User: A phenylalanine on one helix of a KTSC domain-containing protein from Bifidobacterium has several nanobody side chains gathered around it. How does this interface fit together?

Target sequence: MSNLLEANGLRLGYTAKTVTVVEPATGFKIVFNNDGTVRSNTFPDEALPLVKGYFKRSYPFVEDARAVDREYA

Starting nanobody: EVQLVESGGGVVQPGGSLRLSCAASGFTFSNYAMSWVRQAPGKGPEWVSSIARRSGSTLYADSVKGRFTISRDNSKNTLYLQMNSLRPEDTALYYCAKESLRGLGADYSSQGTLVTVSS

Co-folded model of the target and the binder:
Amino acid sequence: MSNLLEANGLRLGYTAKTVTVVEPATGFKIVFNNDGTVRSNTFPDEALPLVKGYFKRSYPFVEDARAVDREYA
Amino acid sequence: EVQLVESGGGVVQPGGSLRLSCAASGFTFSNYAMSWVRQAPGKGPEWVSSIARRSGSTLYADSVKGRFTISRDNSKNTLYLQMNSLRPEDTALYYCAKESLRGLGADYSSQGTLVTVSS
Repeated sequence: MSNLLEANGLRLGYTAKTVTVVEPATGFKIVFNNDGTVRSNTFPDEALPLVKGYFKRSYPFVEDARAVDREYA
Repeated sequence: EVQLVESGGGVVQPGGSLRLSCAASGFTFSNYAMSWVRQAPGKGPEWVSSIARRSGSTLYADSVKGRFTISRDNSKNTLYLQMNSLRPEDTALYYCAKESLRGLGADYSSQGTLVTVSS
């Protein structure tokens, strides 16, 4: 898994098929499929709108990073 | 050869504004996400903002959100950062980066542009 961004208290990483968001201070973690469905989650329910919003706004950057990976592979 | 050349830094009063520019060459600018990173004296690098290639989507550090605006002009191979409502804690050397979302490597040789915010 490649790290993409660590800022605003969150670390975002990706694979070809998943995006992972971690909050290092707590160890909470969520794994999204590319379509935004949740594969696994340990964040509290009240944090889900925030982390899902973060996923949506970050997803174009994941696509850019994957494109760069293919060019430099 | 990838080259990134920053300009537009300077000394401003708190509450002031500056616009940074980053001229890019040696790669197809429009195919890459671009970022601004800053380094305050005695501190490590801090990610500031990024802009995606296709959607124009932007991301900001919470510390600058609402005050800074990232933009790009692909026809001029240029990345911009509009900085408004500047604070003393924004004082830093500002760099633009290609692919900085995957971490900042030692291969970036740009000098950056210094922004000093002081009364």

Advisor: All structures and binding changes here are computational predictions, with no laboratory measurement behind them. Numbering runs sequentially along each chain, without an antibody scheme.

That phenylalanine is target F61, which meets the binder's A33 in CDR1 and S50, A52 and L59 in CDR2. Binder R53 pairs with D64 on the same target helix, while framework W47 rests against L5 and A7 on a target strand.

User: What happens with S57N and L59R in the binder's CDR2?

Advisor: S57 lies against target P60, and L59 against target R57 and F61. With these substitutions, predicted affinity is lower. The variant cannot be placed reliably, so its contacts are unknown, but an arginine beside target R57 may be repelled.

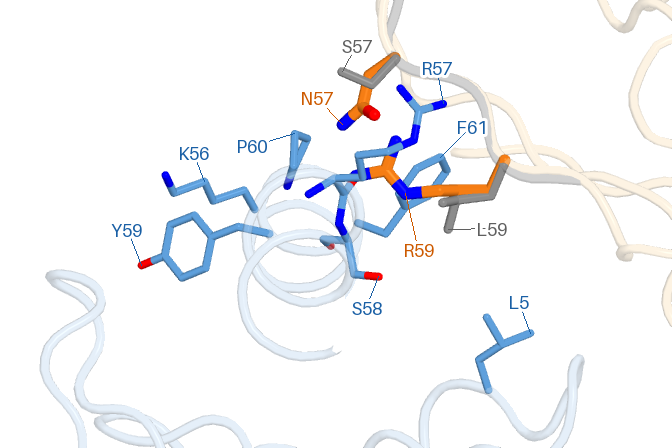
S57N and L59R are overlaid on the earlier pose near target R57, P60 and F61, with old side chains gray, new ones orange and target residues blue. Each close-up shows one of several predicted models, with close polar atoms joined by dashes; the description keeps to bonds found in a majority of the models.

User: How about R53Y in CDR2 with R102W in the framework?

Advisor: The arginines form salt bridges with target D64 and D69, respectively. Computed binding goes down, and no dependable binding arrangement emerges. Lost charge pairing or added aromatic bulk could be responsible.

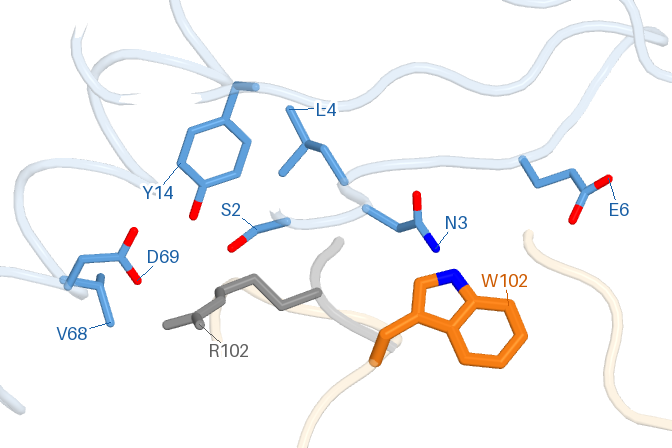
R102W is overlaid on the earlier pose near target L4, V68 and D69.

User: And E99W with L101M in CDR3?

Advisor: E99 only grazes target V68, while L101 rests on target L4. This variant is a poorer predicted binder, so the starting design stays. Its placement is uncertain, though tryptophan may be too large for the space.

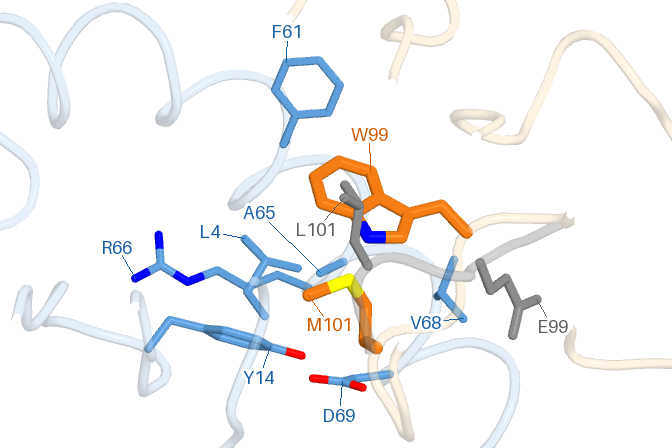
E99W and L101M are overlaid on the earlier pose near target L4 and V68.

User: What do A33V in CDR1 and R53A in CDR2 do?

Advisor: A33 touches target F61, and R53 holds target D64 through a backbone hydrogen bond as well as its salt bridge. Predicted affinity increases, making this the best design so far.

The binder shifts. V33 reaches target L4 alongside F61, and A53 keeps the backbone bond, which needs no long side chain. Binder N31 gains contact with target V68 and a hydrogen bond to Y72. Target N8 now meets binder W47, losing its bonds to binder Y60 and D62. The new seating may outweigh the lost salt bridge, but neither substitution can be credited alone.

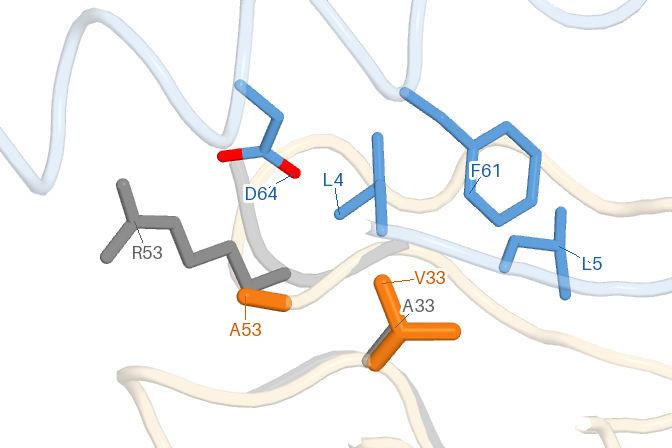
A33V and R53A are shown near target L4, F61 and D64, with the old binder overlaid on the new pose.

User: Building on that design, what about A53V and S55T?

Advisor: Both CDR2 residues hydrogen-bond to target D64 through their backbones, and S55 also uses its hydroxyl. Predicted affinity is far lower, with no trustworthy structure for the complex. Branching close to the backbone might disturb the loop's fit around the aspartate.

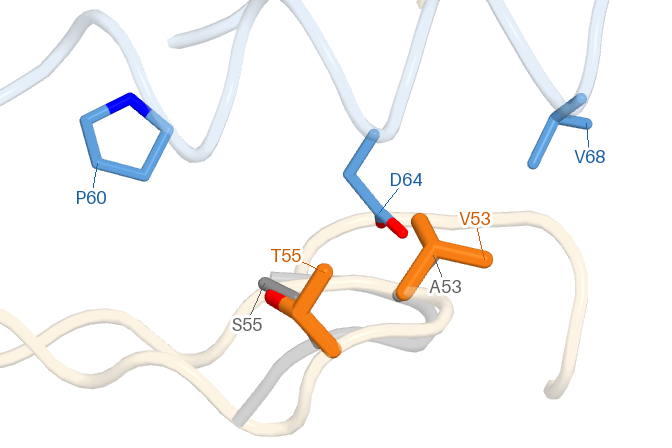
A53V and S55T are shown with target P60, D64 and V68.

User: What follows from S50P and L59F in CDR2?

Advisor: S50 touches target F61, and L59 now lies among target L5, R57 and F61. Computed binding goes down sharply. The new contacts cannot be read with confidence; proline could distort the binder's strand, or phenylalanine could crowd the site.

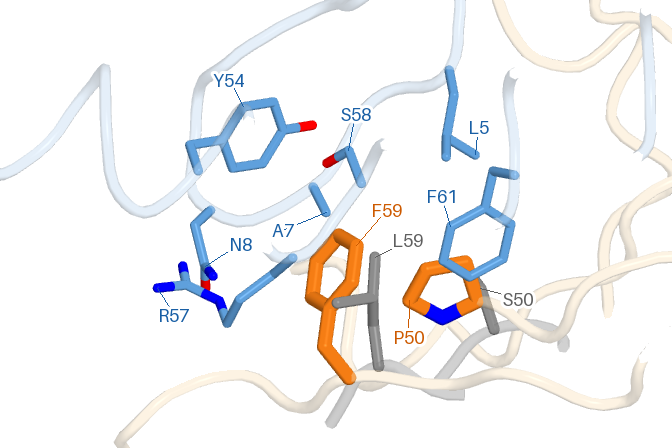
S50P and L59F are shown with target L5, R57 and F61.

User: How does R54Y with S57I fare, in the same loop?

Advisor: Binder R54 makes a backbone hydrogen bond to target D64 and a salt bridge with target E71. Binder S57 sits against target P60 and F61. The pair is expected to hurt greatly, and leaves the binder's position unresolved. Tyrosine cannot replace the positive charge, and isoleucine may need too much room.

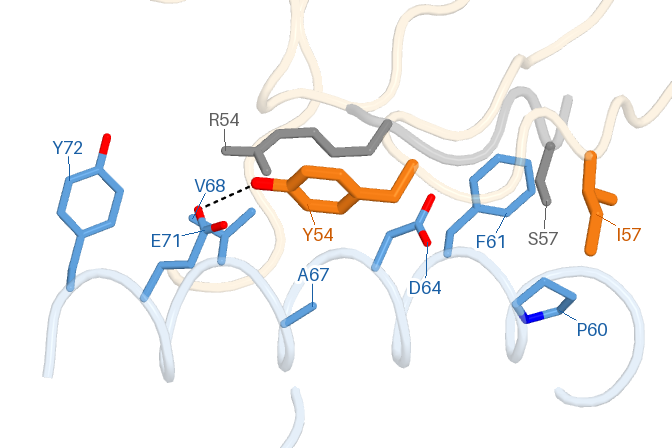
R54Y and S57I are shown with target P60, F61, D64 and E71.

User: And N31Y in CDR1 with L59Y?

Advisor: N31 touches target V68 and hydrogen-bonds to target Y72, while L59 meets target L5, R57 and F61. The result is a much poorer predicted binder with no reliable placement. Either ring might be hard to accommodate where a smaller residue already fits.

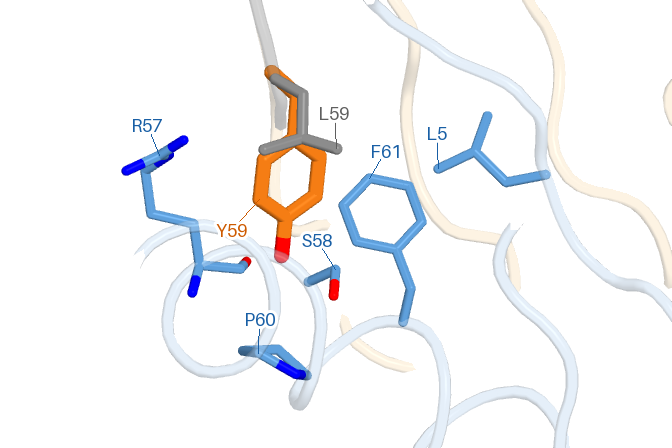
L59Y is overlaid on the earlier pose near target L5, R57 and F61.

User: What about S57A with R102L?

Advisor: S57 contacts target P60 and F61, whereas R102 no longer has a steady partner. Computed binding goes up, and both substitutions enter the best design so far.

A57 keeps the same neighbors, L102 just brushes target E6, and binder E99 loses a contact with target L5. A methyl group plausibly suits the nonpolar proline and phenylalanine rings better than a hydroxyl does, although removing the arginine may also contribute.

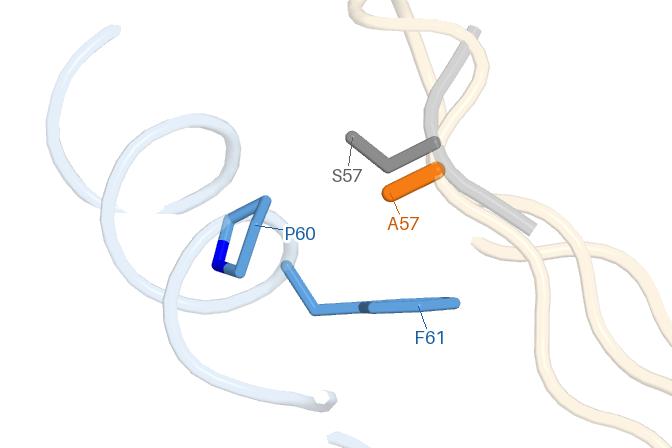
S57A is shown beside target P60 and F61.

User: From there, what do F29I in CDR1 and S100K in CDR3 do?

Advisor: F29 has no consistent target contact, and S100 shares a backbone-to-backbone hydrogen bond with target E6. Predicted affinity decreases steeply, and the complex is too uncertain to interpret. F29 may support its own loop from within, or lysine may fit badly beside the target strand.

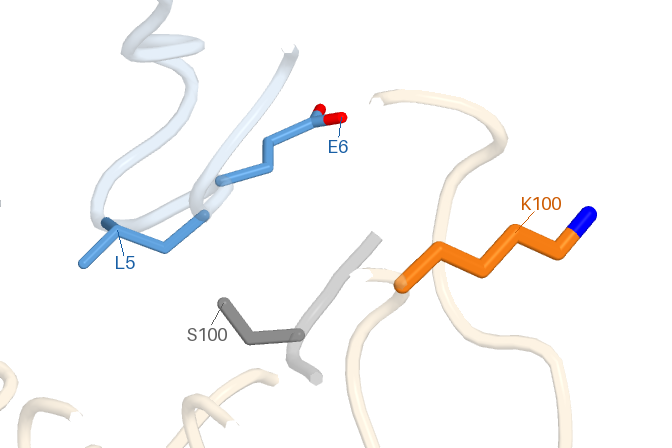
S100K is overlaid on the earlier pose near target L5 and E6.

User: Suppose L59F comes with G103L in the framework?

Advisor: L59 rests on target L5, R57 and F61, and G103 lightly touches target E6 and R11. Predicted affinity is lower. F59 keeps the leucine's partners and adds target Y54, while L103 grazes only E6. These contacts do not explain the decline, though losing glycine's flexibility might matter.

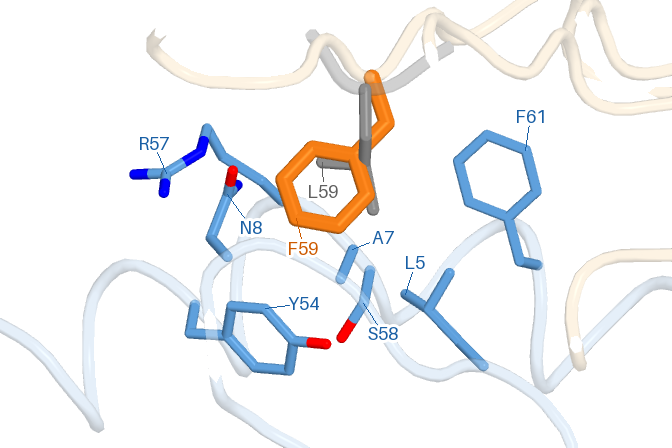
L59F is shown with target L5, Y54, R57 and F61.

User: What happens with A53G and A57Y?

Advisor: A53 bonds through its backbone to target D64, and A57 lies on target P60 and F61. Computed binding goes down a long way.

Y57 keeps those partners and adds target R57, including a hydrogen bond to its backbone. However, G53 hardly reaches D64, and binder N31 no longer rests against target Y72. A looser hold on D64 could cost more than the tyrosine supplies.

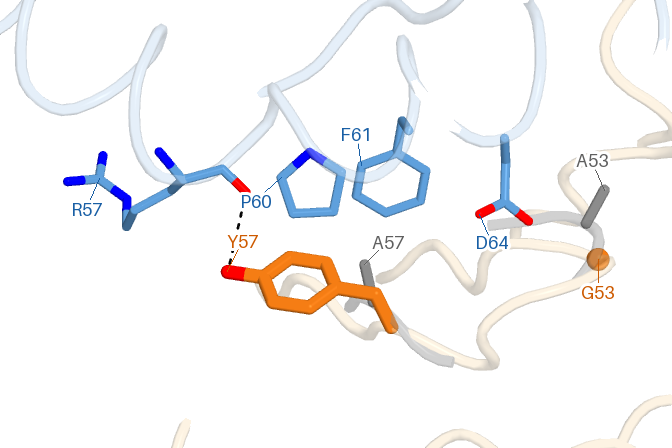
A53G and A57Y are shown with target R57, P60, F61 and D64.

User: And N31S with A57V?

Advisor: N31 sits against target V68 and Y72, and A57 against target P60 and F61. This is a far poorer predicted binder, without a credible bound structure. Serine may be too short to replace asparagine, and even valine may be too wide at binder position 57.

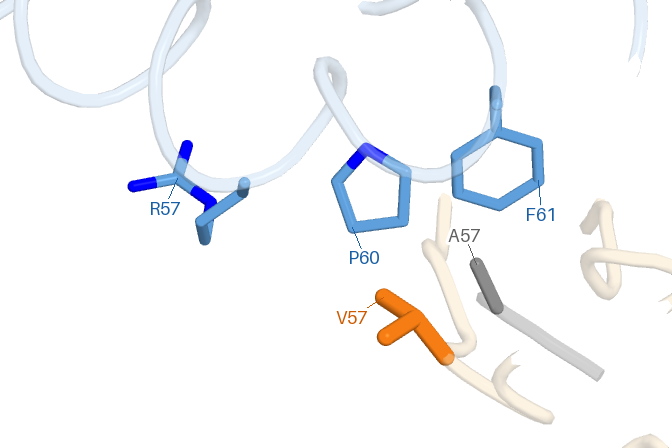
A57V is shown with target R57, P60 and F61.

User: How about V33W with S55H?

Advisor: V33 contacts target L4 and F61, and the S55 backbone bonds to target D64. The combination is expected to hurt.

W33 retains both partners, but H55 loses the bond and only skims target E63. Binder N31 leaves target V68 and Y72, with binder Y32 taking over at V68. Binder W47 trades target N8 for L5, and the binder's Y60 backbone bonds to N8. This suggests a less favorable seating, which either substitution could cause.

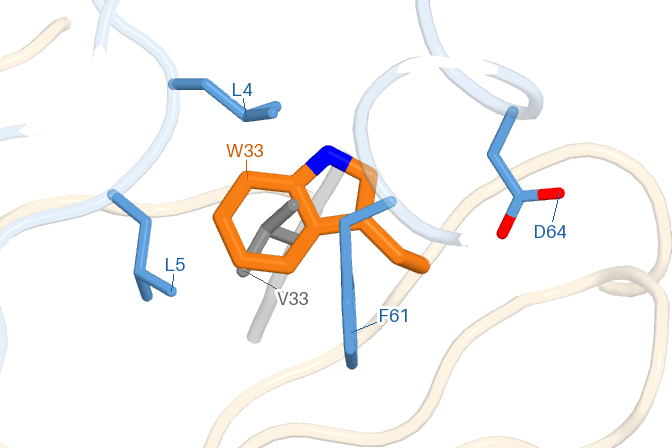
V33W is shown with target L4, L5, F61 and D64.

User: What do S50D and L102Q do?

Advisor: S50 lies against target F61, while L102 has only a glancing contact with target E6. Predicted affinity decreases greatly. D50 still touches F61, and Q102 has no steady partner. A likely cause is the cost of burying a negative charge against a nonpolar ring, though the pair does not isolate it.

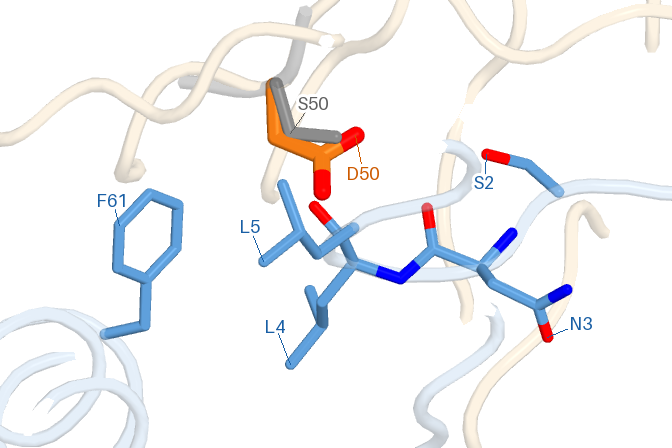
S50D is shown with target L4, L5 and F61.

User: What about N31K with L59T?

Advisor: N31 meets target V68 and Y72, and L59 spans target L5, R57 and F61. Predicted affinity is much lower, and where the binder sits is unclear. Threonine offers less nonpolar surface than leucine, and lysine may not reproduce asparagine's compact fit.

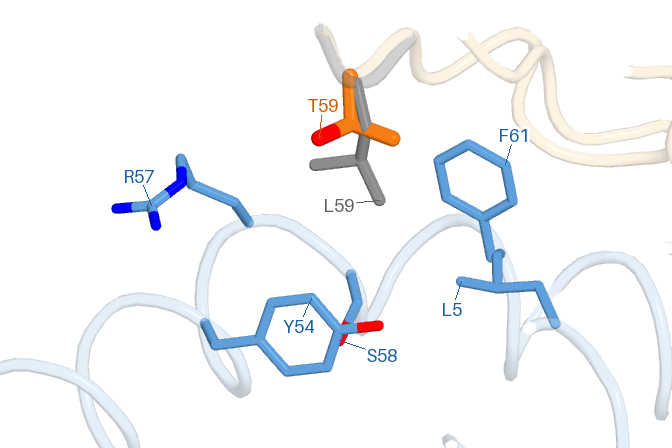
L59T is overlaid on the earlier pose near target L5, R57 and F61.

User: And L59K with L101D in CDR3?

Advisor: L59 has those same partners, while L101 touches target N3 and L5. These substitutions are expected to hurt badly. No clear arrangement emerges, but both put a charge where leucine meets target L5, which probably suits that nonpolar surface poorly.

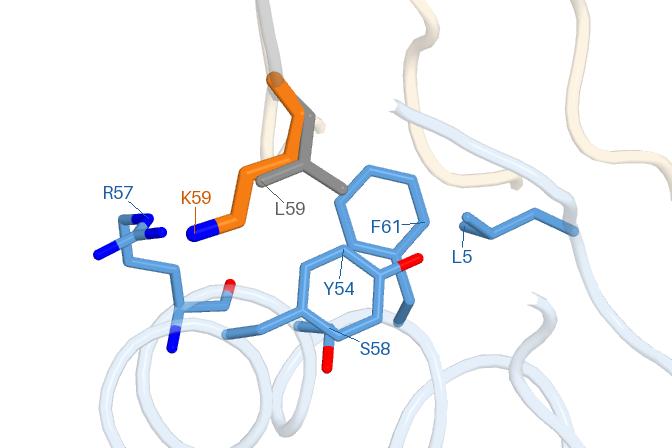
L59K is overlaid on the earlier pose near target L5, R57 and F61.

User: How does V33A with S100G fare?

Advisor: V33 touches target L4 and F61, and S100 has its backbone bond to target E6. Predicted affinity is higher, and this becomes the best design so far.

The restored A33 keeps F61 but gives up L4. G100 loses the bond and only brushes target N3 and L4, while binder E99 regains contact with target L5. Glycine may let CDR3 settle differently along the strand. Valine at binder position 33 appears dispensable here, although the separate effects are unknown.

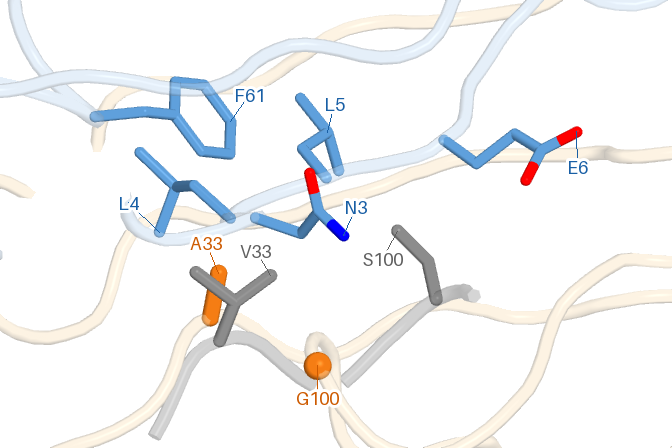
V33A and S100G are shown with target N3, L4, E6 and F61.

User: What happens with A52H and L59W in CDR2?

Advisor: Both original residues touch target F61, and L59 also touches target R57. Computed binding goes down heavily, so neither substitution is kept. The variant has no convincing placement; two larger rings may overcrowd the space around F61.

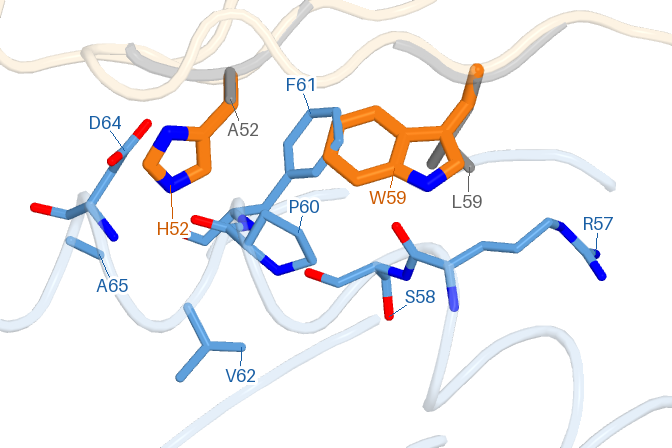
A52H and L59W are overlaid on the earlier pose near target R57, F61 and D64.

User: Which design comes out best overall?

Advisor: The one carrying R53A, S57A, S100G and R102L, with position 33 back at alanine. Its predicted affinity is far higher than the starting design's, and its interface is modelled with confidence.

Its sequence is: EVQLVESGGGVVQPGGSLRLSCAASGFTFSNYAMSWVRQAPGKGPEWVSSIAARSGATLYADSVKGRFTISRDNSKNTLYLQMNSLRPEDTALYYCAKEGLLGLGADYSSQGTLVTVSS

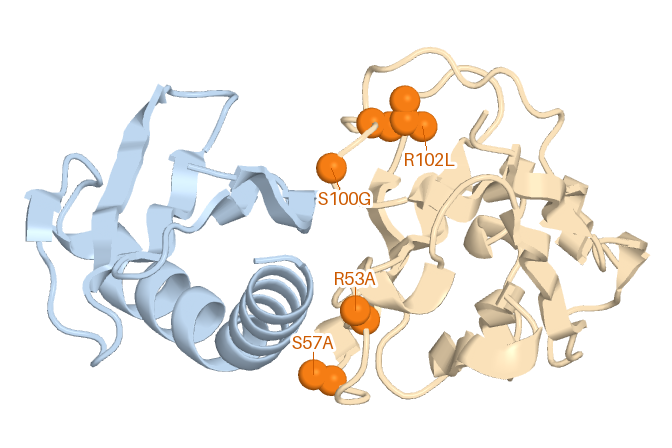
The whole final complex is shown with the target pale blue, the binder pale orange and side chains that differ from the start as orange spheres.

User: So what does this target want from a binder?

Advisor: Since the substitutions all come in pairs, preferences at single positions are inferences. Around target P60 and F61, the predictions favor small, uncharged binder residues: A33, S50, A52 and A57. Beside them they favor leucine at binder position 59, where every variant with an aromatic, a positive charge or threonine is a poorer predicted binder.

Target D64 takes hydrogen bonds from the backbone of binder residues 53 to 55 and from the S55 hydroxyl, with alanine favored at 53. Farther along the helix, binder R54 supplies a positive charge for target E71, and binder N31 a compact amide for target V68 and Y72. On the strand side, binder W47 covers target A7 and N8, while binder E99, next to the flexible G100, touches target L5 and bonds to the backbone of target E6.

The predictions argue against bulky or charged additions around target F61, and against disturbing the loop that holds target D64. They favor a close fit of small side chains, even where a larger one would touch more of the target.